# Replacements in a nanobody modelled against Thermotoga maritima glucokinase

The target is glucokinase (glk) from Thermotoga maritima.

Target sequence: MPKLKLIGVDLGGTTFSVGLVSEDGKILKKVTRDTLVENGKEDVIRRIAETILEVSDGEEAPYVGIGSPGSIDRENGIVRFSPNFPDWHNVPLTDELAKRTGKKVFLENDANAFVLGEKWFGAGRGHDHIVALTLGTGIGGGVVTHGYLLTGRDGIGAELGHVVVEPNGPMCNCGTRGCLEAVASATAIRRFLREGYKKYHSSLVYKLAGSPEKADAKHLFDAARQGDRFALMIRDRVVDALARAVAGYIHIFNPEIVIIGGGISRAGEILFGPLREKVVDYIMPSFVGTYEVVASPLVEDAGILGAASIIKERIGG

Starting nanobody (VHH), numbered sequentially along the chain: EVQLVESGGGLVQPGGSLRLSCAASGFTFSYYDMYWVRQAPGKGLEWVSEISTDSGYTKYPDSVKGRFTISRDNAKNTLYLQMNSLRPEDTAVYYCAREEYDWESGEYTPDYRGQGTLVTVSS

Predicted structure:
């Protein structure tokens, strides 16, 4: 029997990507387009549908998985709202795309799609109890427990980036203080680096970046590897925040594996070494040795693979 | 809740010395630059000293430079101000303050402060 191909759509506010994916997670073709949200939702939906058809031309690919930012109704395939799409209110995305493509379309939140991508194609393979974080502009998270995606009563569960890790800490865009996202995201790191320039302008971070406005997580970790005092101070704050959050997830979910993706996870052992050590400081002794903390292997492909994995989750494989 | 509890104030003669302490709790003290500010009777708040998280940077206005020394002990969550050669114009309520990042403006301000400790320099 010929193997079916999977179509993954990684929908973002700036760009969207559509990938043709083999059943074992190999990306066979990928097309990226500007989302052009300002042109209106009909234009966005039309261009996604056109791209789906382009990517799948000549292929046996009857199913589409879509990872979307924001609040979604996964049962009915509706995007309720998203900050990335200000004019989107209860958009029947799967129905609109099915009409235009002739394909069966499944929708999931982008952070939940990430943990599903890890379950089906990444470091979560063979595990029924997975916690996943993506450390990017914000912090998204997802949980698989007993082999199933954790969604909560209203489908909005597993907001892992919004656990409070610094009491009375930095303000978060969600309206609270000290969320993991407010300390450990790429945005948080850029903010710390911009704020620190007045007092730490001699730091290697700024030499590597060329200016405080250009300083980012890459410059932070490069400087930290070279022993820069200011870079290590910020790295330690990020590690402590992550360790506190991960310890909480370990206690609540008893996971086999904690997977950390997104751009910041590319820092490697300058981040993961101290993180693994610090987690032990915050967990009950009974949890020592019950979990692994690893970088996501999916890297750039995580969005498309996450979206494609929705298909595997909904139809069993 | 952020708590900053100042102590060590009192009455002292001109030329005398005092050491103020500030006990911090409710936040990760070592992550924040700290300040001393003061308010003389009928006056606004005046910045008195600033210290970075690692004590590698300190700053003083000309009015107190050379007489006051800020320090911190991150292991004890405590901020200090050593005040020497005190003058009658140093009479004020002294507050320790934590730097606050205002997300809306994108700037730090010293918005958190304690109840203060009164320093009176008088014959």
């Amino acid at each position: 029997m010929p193997k079916l191909k999977l179509i993954g759509v990684d929908l973002g506010g700036t760009t969207f990507s559509v990938g043709l994916v083999s059943e074992d997670g190999k990306i066979l073709k990928k097309v990226t387009r500007d989302t052009l949200v300002e042109n209106g939702k009909e234009d966005v939906i039309r261009r996604i549908a056109e791209t789906i058809l382009e990517v799948s031309d000549g292929e046996e690919a009857p199913y589409v998985g879509i990872g979307s930012p924001g609040s979604i109704d996964r049962e009915n395939g509706i995007v309720r709202f998203s900050p990335n799409f200000p004019d989107w209110h209860n958009v029947p995305l799967t129905d609109e795309l099915a009409k235009r493509t002739g394909k069966k379309v499944f929708l999931e939140n982008d952070a939940n799609a990430f943990v599903l991508g890890e379950k089906w194609f990444g470091a979560g393979r063979g595990h029924d109890h997975i916690v996943a974080l993506t450390l990017g502009t914000g912090i998204g998270g997802g949980v698989v427990t007993h082999g199933y995606l954790l969604t909560g009563r209203d489908g909005i569960g597993a907001e892992l980036g919004h656990v409070v890790v610094e009491p009375n800490g930095p303000m978060c865009n969600c309206g609270t203080r000290g969320c993991l996202e407010a300390v450990a995201s790429a945005t948080a790191i850029r903010r710390f680096l911009r704020e620190g320039y007045k007092k730490y302008h001699s730091s290697l971070v700024y030499k590597l970046a060329g200016s405080p406005e250009k300083a980012d997580a890459k410059h932070l970790f490069d400087a930290a590897r070279q022993g820069d005092r200011f870079a290590l101070m910020i790295r330690d704050r990020v590690v402590d925040a992550l360790a506190r959050a991960v310890a909480g997830y370990i206690h609540i979910f008893n996971p086999e594996i904690v997977i950390i993706g997104g751009g910041i996870s590319r820092a490697g052992e300058i981040l993961f070494g101290p993180l693994r050590e610090k987690v032990v400081d915050y967990i009950m002794p009974s949890f020592v040795g019950t979990y692994e903390v690893v970088a996501s292997p999916l890297v750039e492909d995580a969005g498309i693979l996450g979206a494609a994995s929705i298909i595997k989750e909904r139809i069993g494989g | 809740e952020v708590q900053l509890v100042e102590s060590g104030g009192g009455l002292v003669q001109p030329g005398g010395s005092l050491r103020l302490s500030c006990a911090a709790s409710g936040f990760t003290f070592s992550y924040y630059d700290m300040y001393w500010v003061r308010q003389a009777p009928g006056k606004g708040l005046e910045w008195v000293s600033e210290i970075s998280t690692d004590s590698g940077y300190t700053k003083y206005p000309d009015s107190v430079k050379g007489r006051f020394t800020i320090s911190r002990d991150n292991a004890k969550n405590t901020l200090y101000l050593q005040m020497n050669s005190l003058r009658p114009e140093d009479t004020a309520v002294y507050y320790c303050a934590r730097e606050e990042y205002d997300w809306e403006s994108g700037e730090y301000t010293p918005d958190y402060r304690g109840q203060g400790t009164l320093v009176t320099v008088s014959s």

All structures here are computer models, and all effects on binding are predicted from them rather than measured.

## S30R, Y31W and T53I

The first variant combines S30R and Y31W in the binder's CDR1 loop with T53I in CDR2. The starting design has no reliable placement on the target, so the old residues have no assignable contacts. The prediction is a far better binder, and all three replacements are carried forward.

W31 lies against target E166, D236, R237 and D240, and I53 against target M233, while R30 finds no lasting partner. A broad indole ring can cover the carbon stems of charged side chains, and isoleucine suits a nonpolar methionine. Both may help anchor the binder, although this variant cannot separate their contributions.

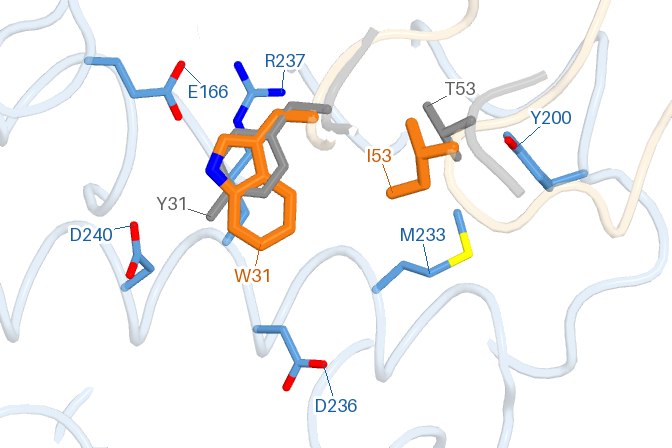
Y31W and T53I near target E166, Y200, M233, D236, R237 and D240, with old side chains gray, new ones orange and target residues blue. Here and below, any dashes link polar atoms that lie close in one sampled model; a bond that most other predictions lack is treated as absent in the text.

## F27Y, W31D, Y32K and Y101H

This variant makes F27Y, W31D and Y32K in CDR1 and Y101H in CDR3. W31 covers the target patch around R237. The others make only light contact: F27 with target P167 and N168, Y32 with the same loop and R237, and Y101 with E195. Swapping in all four is expected to leave a far weaker binder, and none is kept.

The binder no longer settles into a clear position. W31D is a plausible cause, since it brings a small acid to the target's acidic D236 and D240, but the other replacements may contribute.

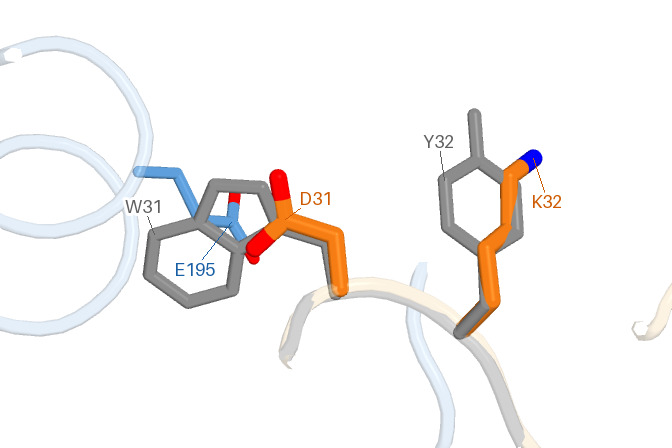
W31D and Y32K with target E195, the old binder superimposed on the new pose.

## W31Q

W31Q alone replaces the ring that rests on target E166, D236, R237 and D240. Predicted binding is far down against the best design so far, so W31 stays.

No dependable pose remains. Glutamine is neutral and can form hydrogen bonds, so the loss suggests that this site needs the large, flat surface of tryptophan more than a polar partner.

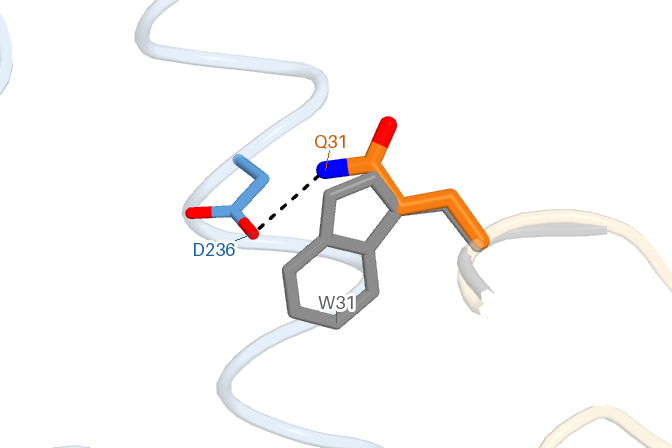
W31Q with target D236, the old binder superimposed on the new pose.

## E100D, W103E, E104S and P110F

E100D, W103E, E104S and P110F all fall in CDR3. Beforehand, E100 forms a salt bridge with target R177 and W103 leans on target R191, while E104 and P110 have no regular partners. The result is a slightly better predicted binder, and all four are carried forward.

E103 forms a salt bridge with target R194 but also approaches the like-charged E195. The shorter D100 loses the bridge to R177, and S104 and F110 make no lasting contact. Gains and losses may nearly cancel, and no single replacement can take the credit.

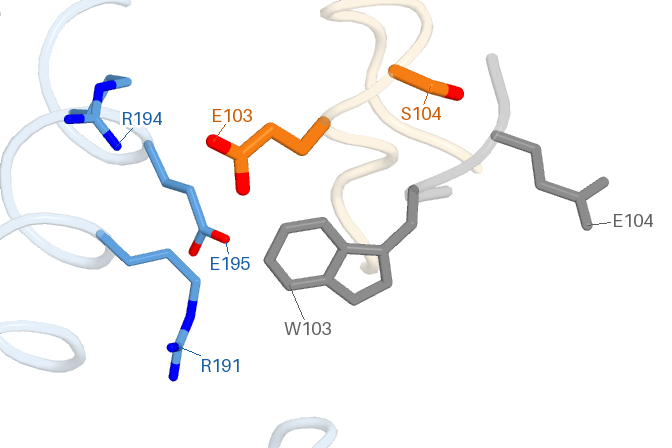
W103E and E104S with target R191, R194 and E195, the old binder superimposed on the new pose.

## W31R

W31R puts a long, positive side chain where tryptophan meets target E166, D236, R237 and D240. The swap is predicted to weaken binding greatly and is dropped.

The model gives no convincing placement. Three nearby target acids might seem to invite arginine, but the patch also holds R237, and a flexible chain probably cannot reproduce the packing of a rigid ring.

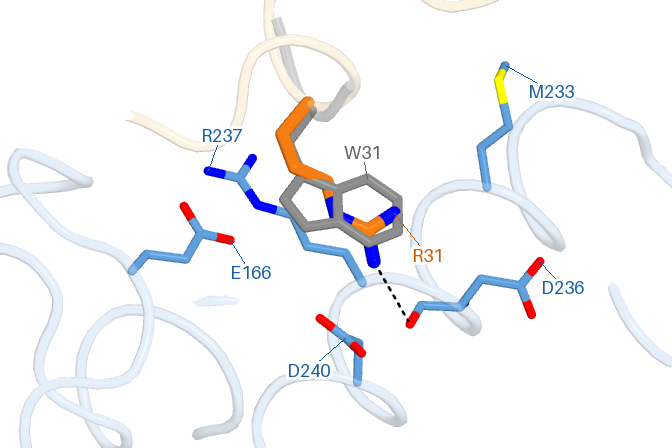
W31R with target E166, M233, D236, R237 and D240.

## K59Y and P61A

K59Y in CDR2 and P61A in the framework replace residues with no consistent target contact. Computed binding is down against the best design so far, and neither is kept.

Y59 grazes target K199, A61 has no partner, and the binder's Y57 now rests on target Y200. These added contacts do not explain the loss.

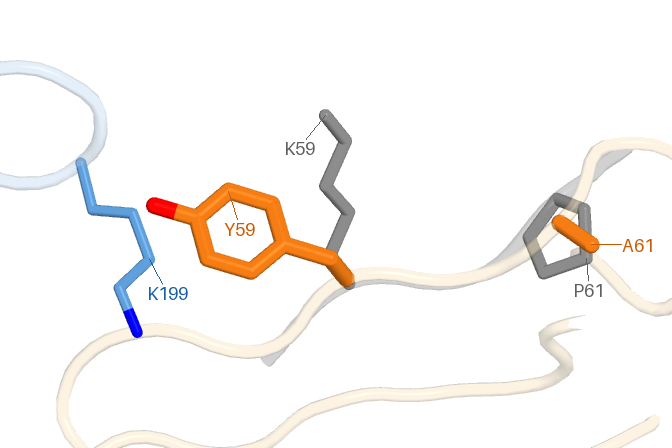
K59Y and P61A with target K199.

## Y57E and D100Y

Y57E in CDR2 accompanies D100Y in CDR3. Neither old residue engages the target steadily. This gives a worse predicted binder, and both are discarded.

E57 only brushes target K199, without a salt bridge, and Y100 finds no partner. The binder's R98 is no longer close to target R177, which should if anything ease repulsion, so the cause of the decline is unclear.

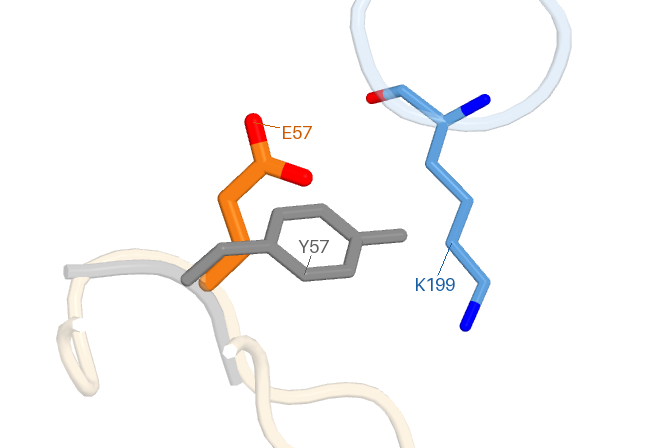
Y57E with target K199.

## T28I

T28I changes a CDR1 threonine that lightly touches target E166 and P167. Swapping in isoleucine is expected to leave a stronger binder, and it joins the best design so far.

I28 fits more fully against the same two loop residues. Isoleucine keeps threonine's branched shape but trades the hydroxyl for more hydrocarbon, which probably suits the proline ring and the glutamate stem.

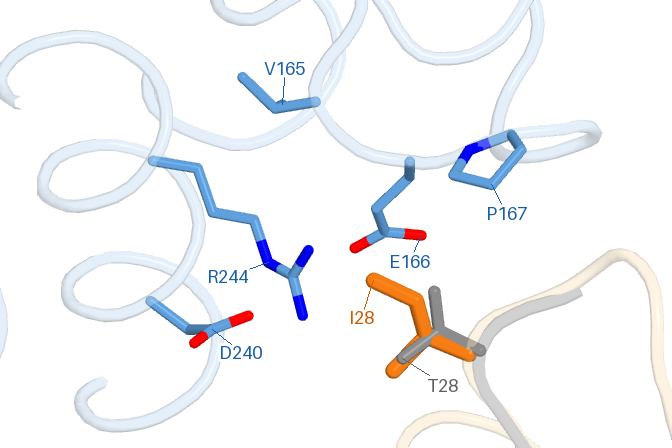
T28I with target V165, E166, P167, D240 and R244.

## W31N and S52H

W31N replaces the ring lying on target D236, R237 and D240, while S52H enlarges a CDR2 serine at the edge of target Y200. Modelled binding falls far below that of the best design so far, and the pair is dropped.

The variant has no well-defined pose. The effect of H52 cannot be separated, but the single replacements at position 31 suggest that losing tryptophan is explanation enough.

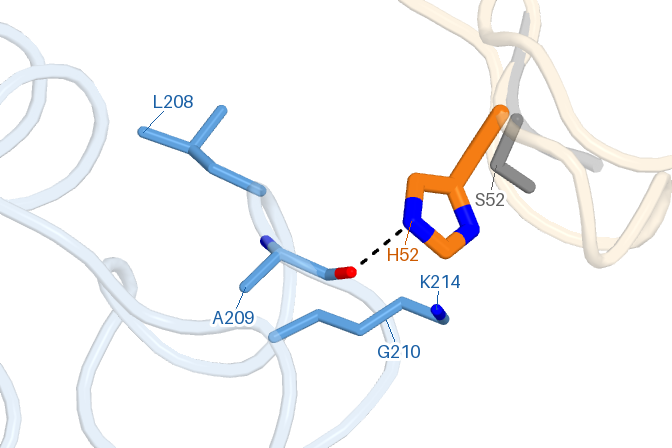
S52H with target L208, A209, G210 and K214, the old binder superimposed on the new pose.

## I53T and K59E

I53T restores threonine where isoleucine contacts target M233, and K59E reverses the charge of a residue with no steady partner. The prediction is essentially no change in binding, so I53 and K59 remain.

T53 only skims M233, E59 stays unengaged, and the binder's D100 gains a salt bridge with target R177. That bridge may offset the lighter packing, or both differences may be minor.

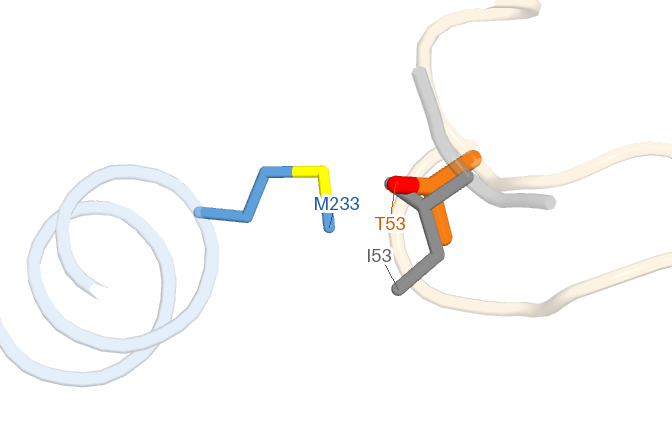
I53T with target M233.

## I53T and G106D

I53T, again beside target M233, is now paired with G106D at a CDR3 position lacking stable contact. These swaps are expected to leave an about equally good binder, and they are not adopted.

Here T53 keeps its packing against M233, and D106 gains no partner. Threonine thus appears adequate at position 53, which suggests that T53I was not the main source of the first variant's gain.

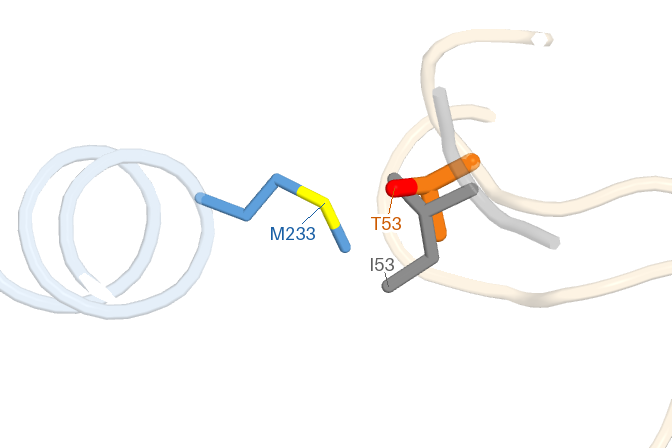
I53T beside target M233.

## I53M and S104E

I53M lengthens the side chain resting on target M233, and S104E restores the original glutamate at a position without regular contact. Predicted binding is slightly up against the best design so far, and both are carried forward.

M53 lies against M233, while E104 remains unpaired. Flexible methionine may mould a little better to this nonpolar spot, though its effect is not isolated from that of S104E.

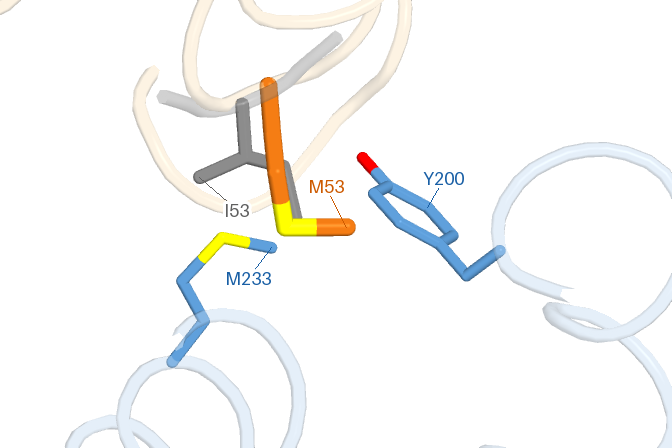
I53M with target Y200 and M233.

## R30N and W31Q

R30N and W31Q alter neighbouring CDR1 residues. R30 by now forms a salt bridge with target D240, although it also sits near the positive R244 and K278. W31 covers target D236, R237 and D240, with a backbone hydrogen bond to R237. The outcome is a far worse predicted binder, and neither replacement is kept.

The binder again lacks a reliable position. W31Q has this effect by itself, so the variant says little about R30.

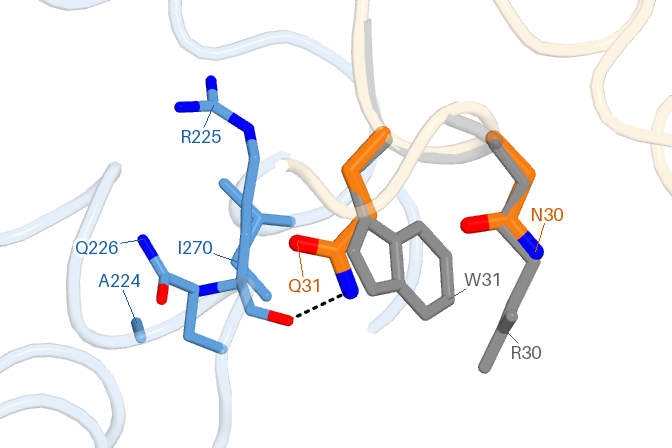
W31Q and R30N with target A224, R225, Q226 and I270, the old binder superimposed on the new pose.

## S52R

S52R puts arginine in place of the small serine that just reaches target Y200. The swap is expected to leave a slightly weaker binder, so S52 stays.

R52 lies along target K199 and Y200 and hydrogen-bonds to the K199 backbone. Elsewhere, binder I28 gains contact with target R244 and G106 with K198, and R30 is relieved of its closeness to R244. However, binder R30 loses its bridge to D240, Y57 loses its packing with K199, and E103 nears the like-charged E195. The local gain apparently comes at a slightly greater cost across the interface.

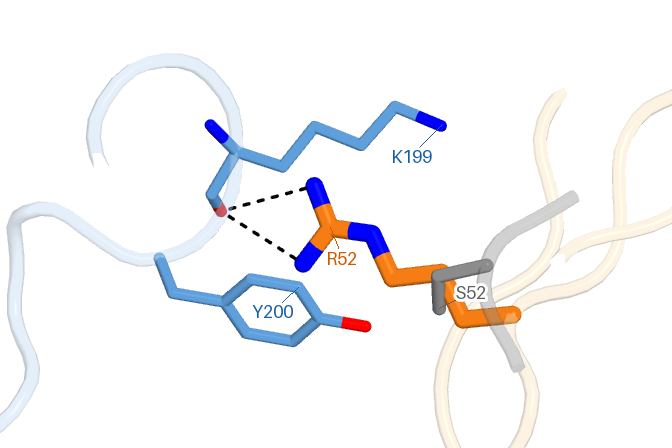
S52R with target K199 and Y200.

## K59E, Y101R and S105T

Of the residues changed by K59E, Y101R and S105T, only Y101 has a steady contact, against target E195. Computed binding is about level with the best design so far, which is retained.

R101 also rests on E195, without forming a salt bridge, while E59 and T105 are unengaged. Binder E50 gains a bridge to target K198, and M53 gains packing and a backbone hydrogen bond with Y200. Binder R30 loses both its bridge to D240 and its proximity to K278, and Y108 loses a hydrogen bond to the E195 backbone. These exchanges plausibly balance.

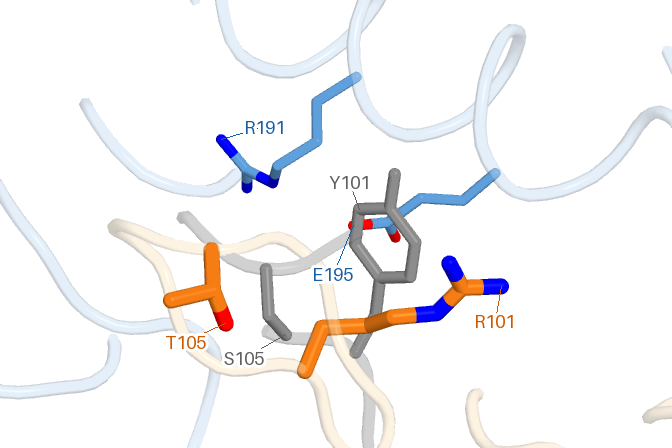
Y101R and S105T with target R191 and E195.

## S52N, M53T and E104S

This variant combines S52N, M53T and E104S. S52 grazes target Y200, M53 sits on target M233, and E104 has no lasting partner. No appreciable change in binding is predicted, and the replacements are set aside.

N52 hydrogen-bonds to Y200, T53 makes only slight contact with M233, and S104 remains free. Binder Y108 also gains packing against target K199. The new contacts may compensate for the smaller side chain at position 53.

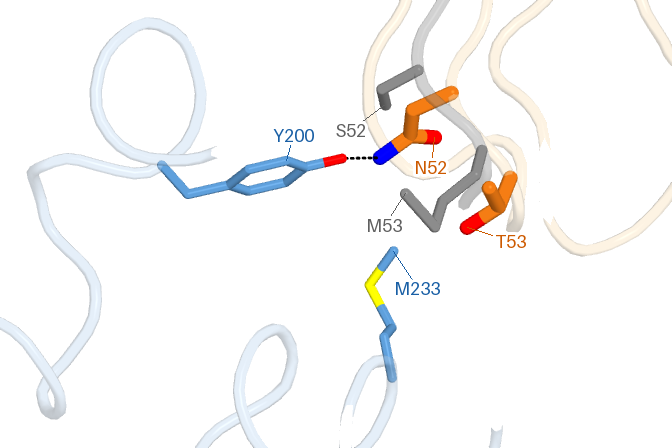
S52N and M53T with target Y200 and M233.

## M53H and E104S

M53H replaces the methionine against target M233, and E104S again changes an unpaired residue. Swapping in the two is predicted to leave a far weaker binder, so M53 and E104 stay.

H53 contacts both target Y200 and M233, and S104 has no partner, so the contacts alone do not account for the drop. Because E104S is tolerated in other combinations, histidine is the likelier cause. Its rigid, polar ring may fit poorly where methionine, isoleucine and the small threonine are accepted.

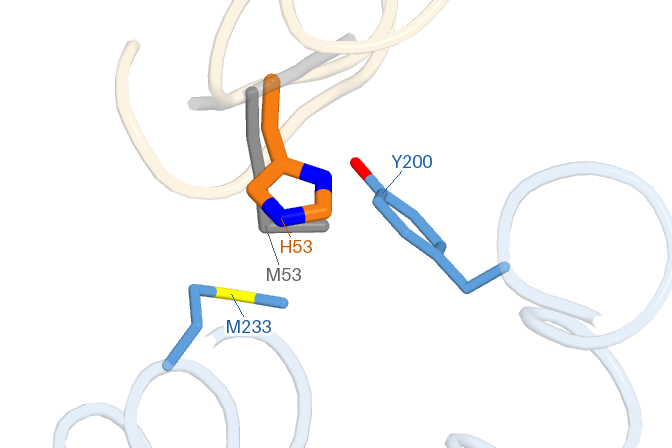
M53H with target Y200 and M233.

## The resulting design

The best design overall comes from the I53M and S104E variant. Relative to the start, it carries T28I, S30R, Y31W, T53M, E100D, W103E and P110F. It is predicted to bind far better than the starting nanobody, with moderate confidence in the modelled interface.

Final sequence: EVQLVESGGGLVQPGGSLRLSCAASGFIFRWYDMYWVRQAPGKGLEWVSEISMDSGYTKYPDSVKGRFTISRDNAKNTLYLQMNSLRPEDTAVYYCAREDYDEESGEYTFDYRGQGTLVTVSS

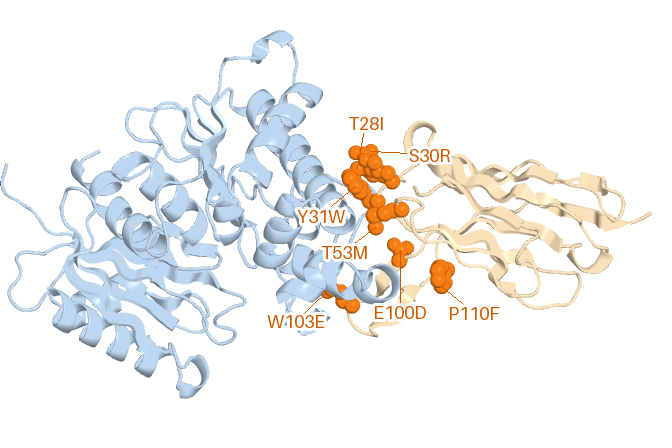
The whole final complex, with the target pale blue, the binder pale orange and side chains that differ from the start as orange spheres.

## What this target wants from a binder

The predictions favor nonpolar packing at a few points on a highly charged surface. Above all, they favor tryptophan at binder position 31, against the target's helical D236, R237 and D240. Isoleucine at 28 adds packing with the target loop at E166 and P167. At 53, facing target M233, methionine may have a small edge, with isoleucine and threonine also acceptable.

Polar contacts surround these points in the final model. Binder D33, E50 and E99 form salt bridges with target K199, as D54 does with R229 and R30 with D240. Binder G26 and R98 hydrogen-bond with target N168, and Y57, Y101 and Y108 lie against target K199, E195 and K198, respectively. This pattern suggests acids facing K199 and R229 and tyrosines over long charged side chains, although none of these residues is tested alone.

The predictions argue against polar or charged replacements at 31, probably histidine at 53 and, mildly, arginine at 52. They also disfavor K59Y with P61A and Y57E with D100Y, for reasons the contacts leave open. They do not reliably reward an added opposite charge or an extra contact, so each is best weighed against the packing it may displace.